# Design review of a minibinder against SixA

The target was the phosphohistidine phosphatase SixA from Ahrensia sp. R2A130.

Target sequence: MTMKTLFILRHAKSSWAQPGVADIERPLNGRGRKQCEMLQSWMQQQGIAPARVVASISARTRETVARIAPALGEASIDYVEAIYAGSVDTYLSEIWATKVESLLLVGHNPTCDELVRYLATPGSLEATTLAVQGYPTSALSILKFDGAWSALGRSSAELTNFVTAKSLETT

Starting binder sequence: MKKMTFKELIKDIIETNKQYLKYIREGIKEPTVYTSNPEEAEDILKDMKEATAAQIKYIAELEEELKKL

The predicted pose of the binder on its target:
Amino acid sequence: MTMKTLFILRHAKSSWAQPGVADIERPLNGRGRKQCEMLQSWMQQQGIAPARVVASISARTRETVARIAPALGEASIDYVEAIYAGSVDTYLSEIWATKVESLLLVGHNPTCDELVRYLATPGSLEATTLAVQGYPTSALSILKFDGAWSALGRSSAELTNFVTAKSLETT
Amino acid sequence: MKKMTFKELIKDIIETNKQYLKYIREGIKEPTVYTSNPEEAEDILKDMKEATAAQIKYIAELEEELKKL
């Protein structure tokens, strides 16, 4: 039996809003770069290597992808403008179009939070943690499901991991 | 849908960080753009100076990484 895996990542912590700098051009800050280092190290230790990556075109998202690249190996990476300001439906459209067994989607809140809450079966510790604490920068959700990508919908996937920078600092 | 090589991505990140640095430096010259509270302005200026130093260091690190690509 072959499970499919969906990874949902909120970009790492960005620099402050700065007059004259468009939001889409805000880079990561130093803490965001540290978040990426911890995350990519954990991903490598776990053997996580998504086959496909879909990421927002924003500077902070492009930078997040670059800083976790050691874990991404030979993944196909696409930067998609619609993910920058997209709704859950926009994210789902990219997910449903997936042709391989694993996808990493790198996006923004509130959409990352809303998407994972929508897809995850309720009742797990991970789903409860998300519901109580929200979806911080650099948080990674791992969702596993059986069946077609196009069948992913409400409560259709198991949230097996919800990994935050805070949780990585304590291990 | 857009694809970028890793080298193109590093070049892009350098450019983005250089532009952000430019605007931090302009803000340091006129901190009242951010607040009318003098105590708040001092805190913001301190943070911006630290951000400037960190950004310069990071850009240098990125430029070194680019040379190896």

All structures and effects on binding described here were predicted by computation, and none was measured.

## Trial 1: Met1Ser/Met48Arg

Met1Ser/Met48Arg scored above the starting design and became the incumbent. In the binder's second helix, Met48 had only grazed target Gln18, whereas Arg48 hydrogen-bonded to the backbone of target Trp16 and lay against Ala17 and Pro19. At the N-terminus, Ser1 added a hydrogen bond to the existing contact with target Asp78.

The binder also shifted: its Thr16 and Asn17 gained hydrogen bonds to target Arg62 and Glu63, while its Lys3 lost a salt bridge to target Asp78. Neither substitution could be credited alone.

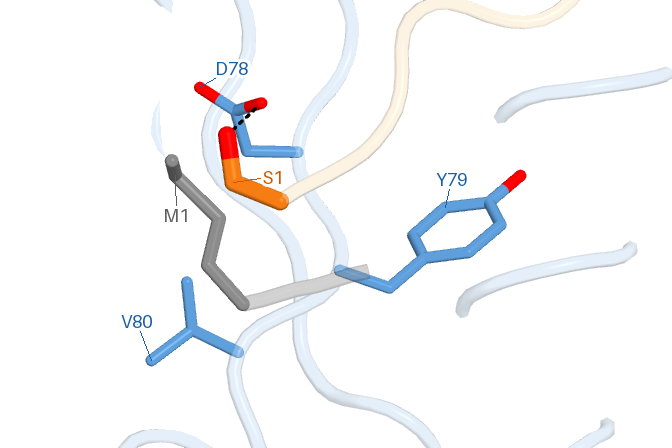
Met1Ser beside target Asp78, Tyr79 and Val80, with the old side chain gray, the new one orange and target residues blue. Each close-up shows one of several predicted models, with close polar atoms joined by dashes; some don't hold up in repeat predictions, and the text doesn't count them.

## Trial 2: Tyr23Phe

Tyr23Phe scored far below the incumbent. This first-helix ring still rested on target Val21, but without its hydroxyl it could not hydrogen-bond to target Glu25. Binder Tyr20 also lost hydrogen bonds to target Ser15 and the Ala17 backbone, suggesting that the disturbance spread along the helix.

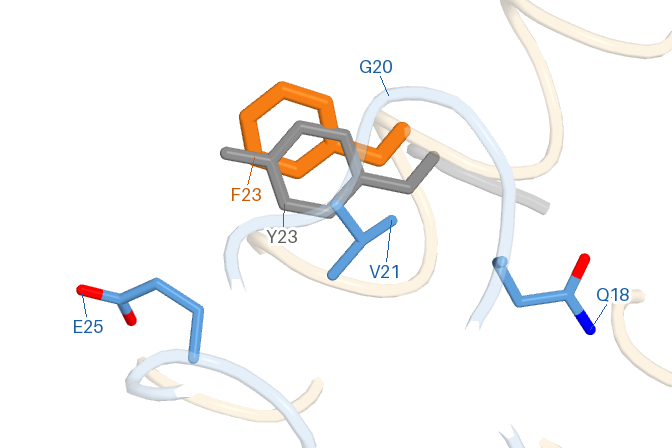
Tyr23Phe with target Gln18, Gly20, Val21 and Glu25.

## Trial 3: Tyr23Trp

Tyr23Trp scored level with the incumbent and was not kept. Tryptophan also gave up the hydrogen bond to target Glu25, but it packed against both Glu25 and Val21 and gained a backbone hydrogen bond with target Gln18. These contacts may have supplied compensation that phenylalanine lacked.

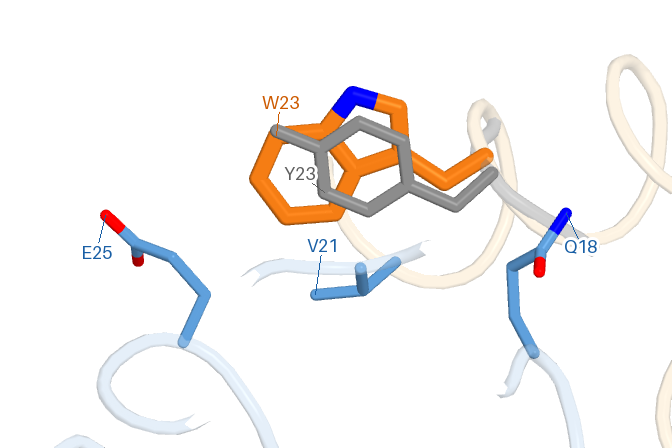
Tyr23Trp with target Gln18, Val21 and Glu25.

## Trial 4: Asp47Ile

Asp47Ile was predicted to destabilize the complex greatly. The second-helix aspartate had lain against target Asn29, while isoleucine met target Trp16 instead. Binder Tyr20 lost its hydrogen bonds to the target backbone at Ala17 and Gln18, so the new hydrophobic contact may have come at the expense of the fit along that loop.

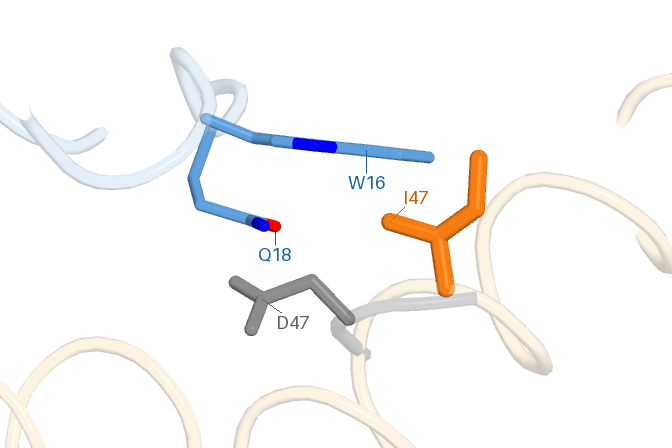
Asp47Ile with target Trp16 and Gln18, the old binder overlaid on the new pose.

## Trial 5: Phe6Lys/Tyr20Phe

With Phe6Lys/Tyr20Phe, both in the first helix, the design scored far below the incumbent. Phe20 retained most of the tyrosine's packing but had no hydroxyl to bond with target Ser15 or the backbone of Ala17 and Gln18. Lys6 scarcely reached target Ala69, where the phenylalanine had rested. Either loss could have accounted for the drop.

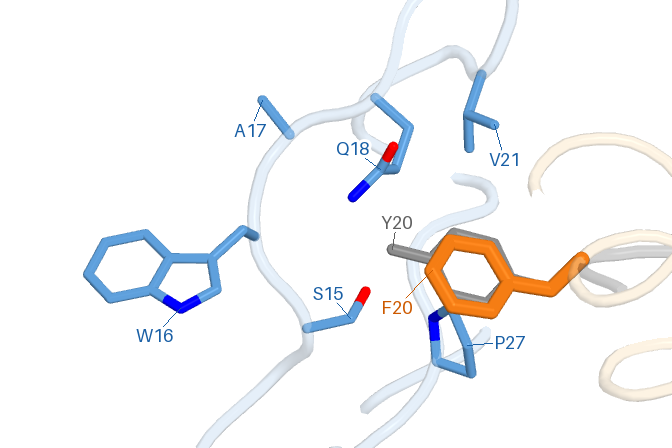
Tyr20Phe with target Ser15, Trp16, Ala17, Gln18, Val21 and Pro27.

## Trial 6: Gly27Phe

Gly27Phe was predicted to destabilize the complex severely. In the loop between the binder's helices, glycine had made only glancing contact with target Gln18. Phenylalanine reached target Gly20, but binder Tyr20 lost its bonds to target Ser15 and Ala17. The added bulk plausibly kept the target loop from settling around the tyrosine.

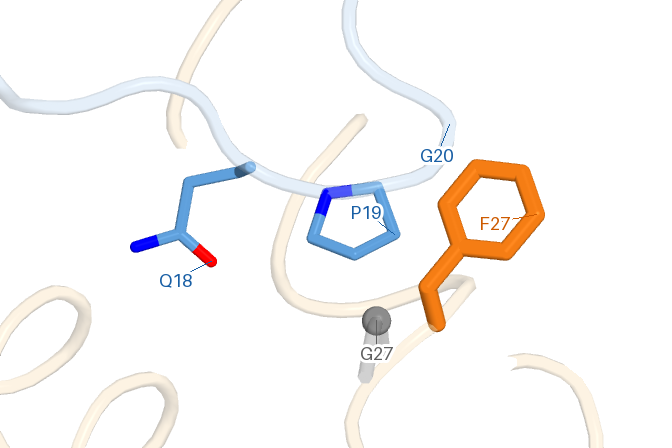
Gly27Phe with target Gln18, Pro19 and Gly20.

## Trial 7: Leu9Phe/Tyr58Val

The pair Leu9Phe/Tyr58Val scored far below the incumbent. In the first helix, the larger Phe9 lay against target Tyr79 instead of Ala66. In the second, Val58 still touched target Arg33 but could not replace the tyrosine's hydrogen bond to Glu63. Binder Asn17 also lost its bond to that glutamate, and binder Glu65 its salt bridge to target Arg67, suggesting a poorer fit along the target helix.

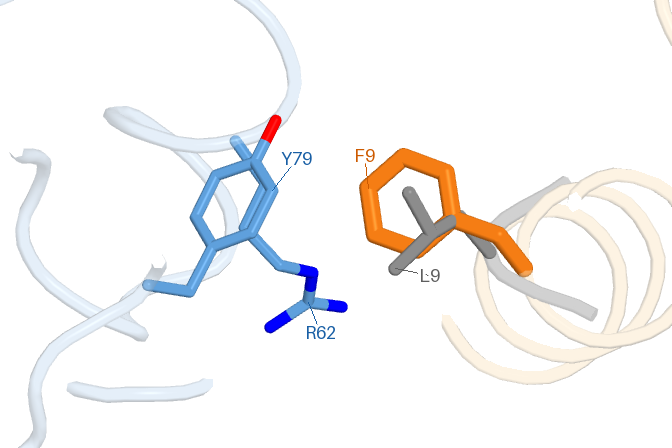
Leu9Phe with target Arg62 and Tyr79, the old binder overlaid on the new pose.

## Trial 8: Ser1Asn/Asp12Glu

Ser1Asn/Asp12Glu was predicted to destabilize the complex by a wide margin. Asn1 touched target Val80 and gave up serine's hydrogen bond to target Asp78. In the first helix, the longer Glu12 preserved the salt bridge to target Arg62. These modest contact changes did not readily explain so large a drop.

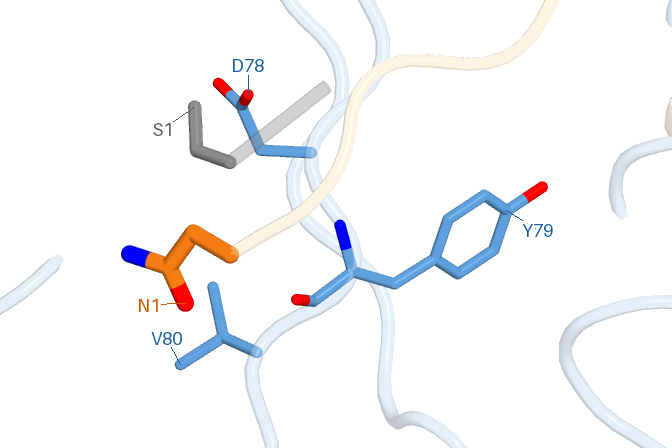
Ser1Asn with target Asp78, Tyr79 and Val80.

## Trial 9: Leu9Ala/Arg48Gln

Leu9Ala/Arg48Gln scored far below the incumbent, and the binder could not be placed reliably. Leu9 had packed against target Ala66, and Arg48 had engaged the target loop from Trp16 to Pro19. Shortening both side chains may have removed two separate supports, though the new contacts were unknown.

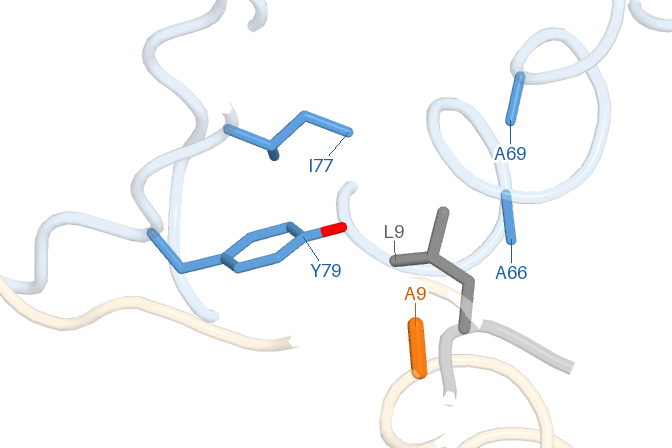
Leu9Ala with target Ala66, Ala69, Ile77 and Tyr79.

## Trial 10: Ile28Glu/Arg48Met

Ile28Glu/Arg48Met was predicted to destabilize the complex. In the binder's loop, Ile28 had made a backbone hydrogen bond with target Gln18, while Glu28 found no lasting partner. Met48 merely brushed Gln18, without arginine's bond to the target Trp16 backbone. The pose shifted and several gains of trial 1 disappeared, which pointed to a role for Arg48 without isolating it.

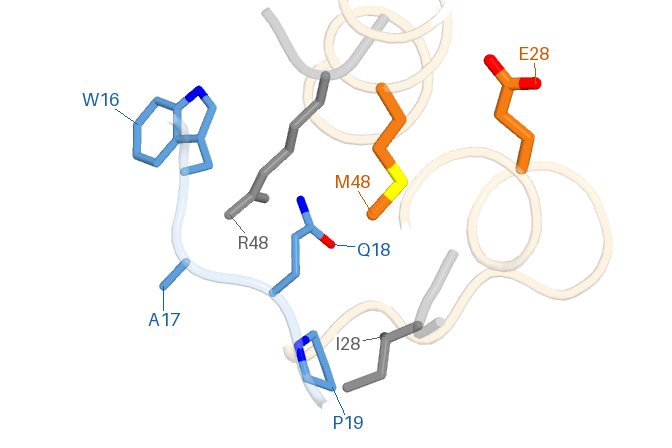
Ile28Glu/Arg48Met with target Trp16, Ala17, Gln18 and Pro19.

## Trial 11: Phe6Leu/Asp12Tyr

The design carrying Phe6Leu/Asp12Tyr scored far below the incumbent and yielded no trustworthy pose. The substitutions removed the ring that had rested on target Ala69 and the negative charge that had paired with target Arg62. Losing the salt bridge was a plausible cause, but the two effects could not be separated.

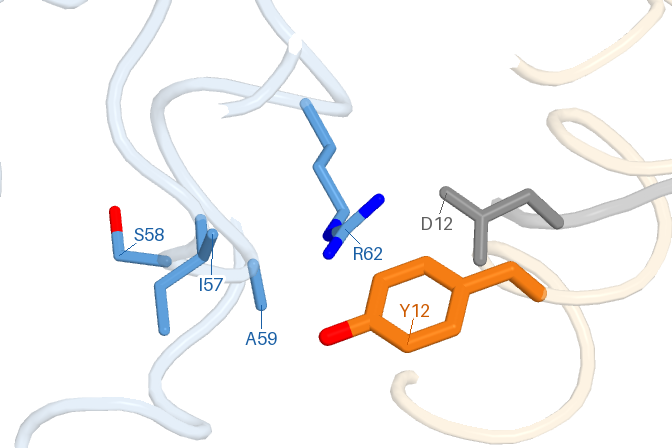
Asp12Tyr with target Ile57, Ser58, Ala59 and Arg62.

## Trial 12: Phe6His

Phe6His left the predicted stability about unchanged, and the incumbent stayed. Histidine kept the contact with target Ala69 and also touched Pro70. A flat ring appeared sufficient on this patch, even a smaller and more polar one.

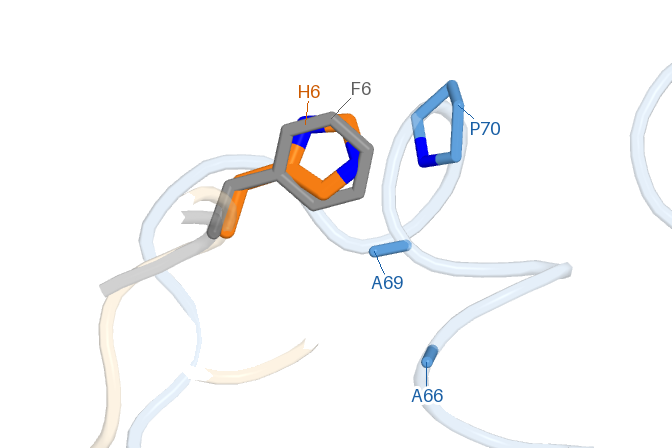
Phe6His with target Ala66, Ala69 and Pro70.

## Trial 13: Thr35Val/Asp43Ile

Thr35Val/Asp43Ile was predicted to destabilize the complex greatly. Binder loop position 35 had no persistent target contact before or after. In the second helix, Asp43 had touched target Lys13 and hydrogen-bonded to Asn29, and the nonpolar isoleucine did neither. Binder Asn17 and Tyr20 lost hydrogen bonds as well. Position 43 seemed the likelier cause, although Val35 might have altered the binder's loop.

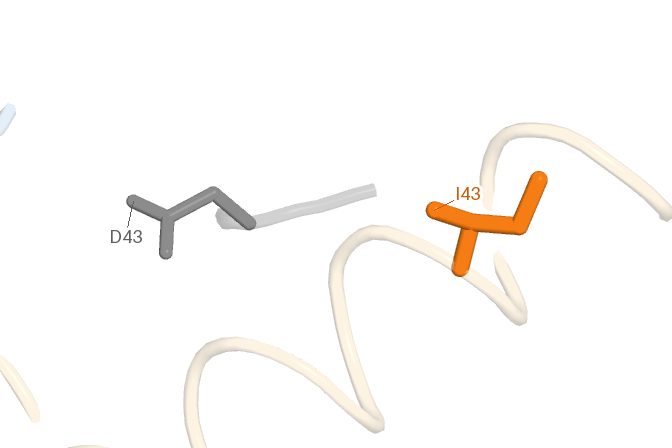
Asp43Ile, with the old binder overlaid on the new pose and no target residue near enough to draw.

## Trial 14: Thr16Ile

Thr16Ile was predicted to stabilize the complex and joined Ser1 and Arg48 in the new incumbent. The first-helix threonine had hydrogen-bonded to target Arg62, whereas isoleucine packed against both Arg62 and Ala59. Isoleucine keeps threonine's branched shape while adding nonpolar surface. Covering the alanine methyl and the arginine's hydrocarbon stem was probably worth more than the hydrogen bond.

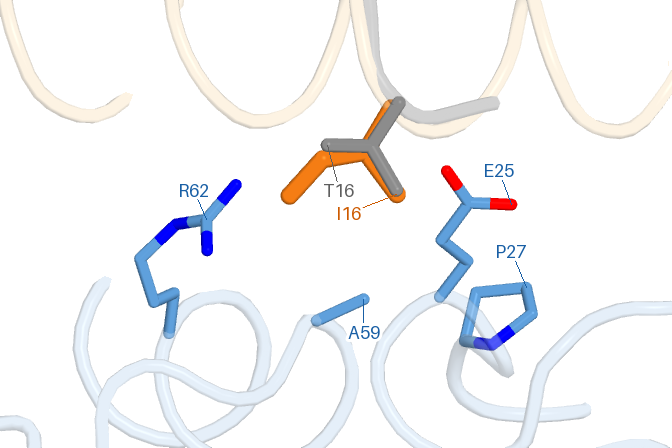
Thr16Ile with target Glu25, Pro27, Ala59 and Arg62.

## Trial 15: Asn17His/Gln19Lys

Asn17His/Gln19Lys scored about even with the new incumbent and was not adopted. In the first helix, His17 maintained the hydrogen bond to target Glu63 and added packing there and on Pro27. Lys19 formed a salt bridge to target Glu25, where glutamine had lacked a steady partner. The cost of taking these polar groups out of water may have offset the extra contacts.

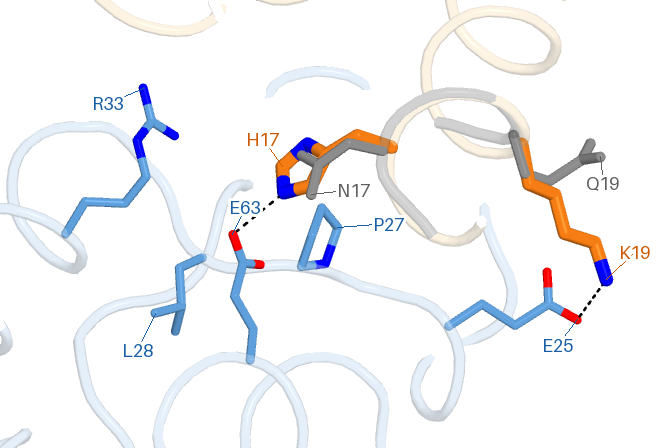
Asn17His/Gln19Lys with target Glu25, Pro27, Leu28, Arg33 and Glu63.

## Trial 16: Tyr34Phe

Tyr34Phe scored on a par with the incumbent, which was retained. Neither ring at this binder loop position held a consistent contact with the target, so the hydroxyl apparently contributed little in this pose.

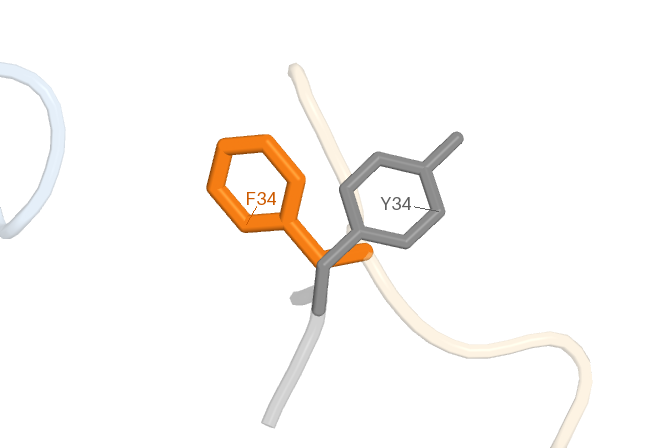
Tyr34Phe, with the old binder overlaid on the new pose and no target residue within drawing range.

## Trial 17: Phe6Ala/Ala51Asn

Phe6Ala/Ala51Asn scored below the incumbent. Ala6 lost the ring's packing on target Ala69 and Pro70, and Asn51 in the second helix lost alanine's faint contact with target Ala17. Binder Tyr20 also shed its hydrogen bonds to the target loop. The result fitted a preference for a ring at position 6, but Asn51 could have shared the blame.

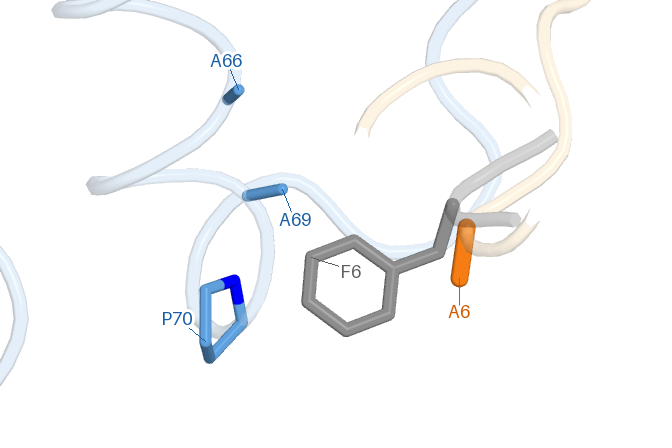
Phe6Ala with target Ala66, Ala69 and Pro70.

## Trial 18: Ile13Val/Gln19Lys

Ile13Val/Gln19Lys made no clear difference to predicted stability and was not carried forward. In the first helix, the shorter Val13 still met target Glu63 but no longer reached Ala66. Lys19 again paired with target Glu25, while binder Tyr23 stopped packing on that glutamate. The substitutions may each have been neutral, or their effects may have cancelled.

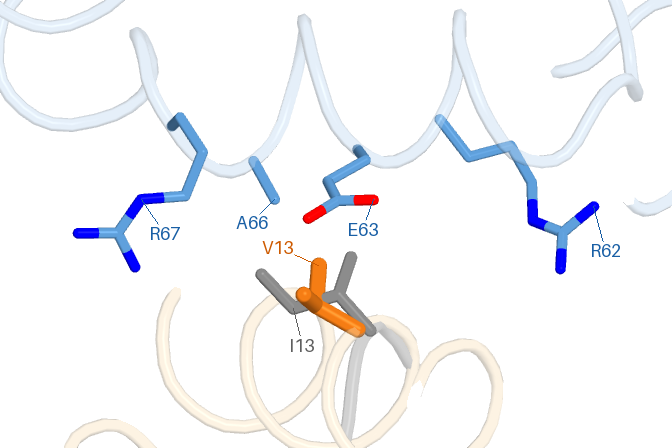
Ile13Val with target Arg62, Glu63, Ala66 and Arg67.

## Trial 19: Asn17His/Ile44Met

Asn17His/Ile44Met was predicted to destabilize the complex. His17 again bonded to target Glu63 and touched Pro27. In the second helix, Ile44 had packed against target Trp16, but the more flexible methionine only skimmed Pro19. Binder Tyr20 lost its bonds to the target backbone. Because His17 had been tolerated alongside Lys19, Met44 was the more likely cause.

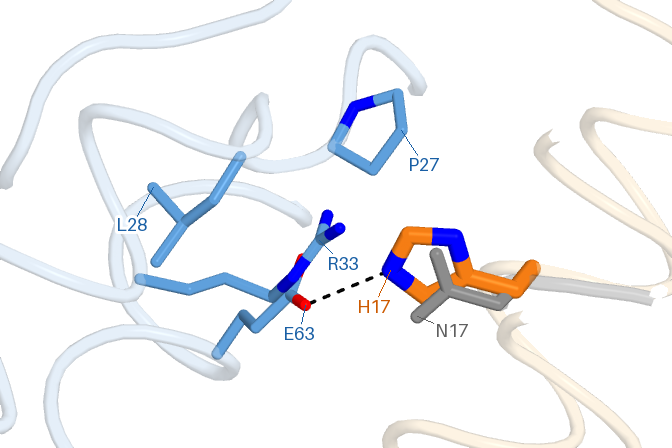
Asn17His with target Pro27, Leu28, Arg33 and Glu63.

## Final design: Met1Ser/Thr16Ile/Met48Arg

The best design was the incumbent from trial 14, carrying Met1Ser/Thr16Ile/Met48Arg. It scored far above the starting design, and its interface was predicted with confidence.

Final binder sequence: SKKMTFKELIKDIIEINKQYLKYIREGIKEPTVYTSNPEEAEDILKDRKEATAAQIKYIAELEEELKKL

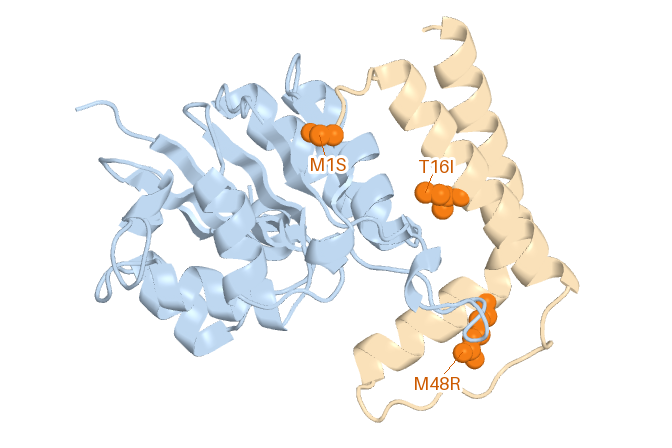
The whole final complex, with the target pale blue, the binder pale orange and side chains that differ from the start as orange spheres.

## What the predictions favored

Along the target surface from Ala59 to Pro70, the predictions favored a mostly nonpolar face on the binder's first helix: a ring at position 6 (phenylalanine or histidine), Leu9, Ile13 and Ile16. Isoleucine at 16 was the only gain traced to a single substitution. Polar pairs flanked this face, joining binder Asp12, Asn17 and Glu65 to target Arg62, Glu63 and Arg67, respectively.

Along the target stretch from Ser15 to Arg31, they favored tyrosine at binder position 20, tyrosine or tryptophan at 23, and isoleucine at 44 against target Trp16. Aspartates at 43 and 47 suited target Asn29, with Asp43 also pairing with target Arg31. Binder Arg48 and Ser1 were favored as a pair. The hydrogen bonds of binder Tyr20 looked especially worth preserving, since many lower-scoring designs lost some of them, even through substitutions elsewhere.

The predictions argued directly against phenylalanine at binder position 23 or 27 and isoleucine at 47. On the weaker evidence of paired substitutions, they also disfavored removing the Tyr20 hydroxyl, losing the charge at 12, 43 or 48, and replacing Leu9, Ile44 or Tyr58. An added salt bridge to target Glu25 brought no evident gain in either pairing tried.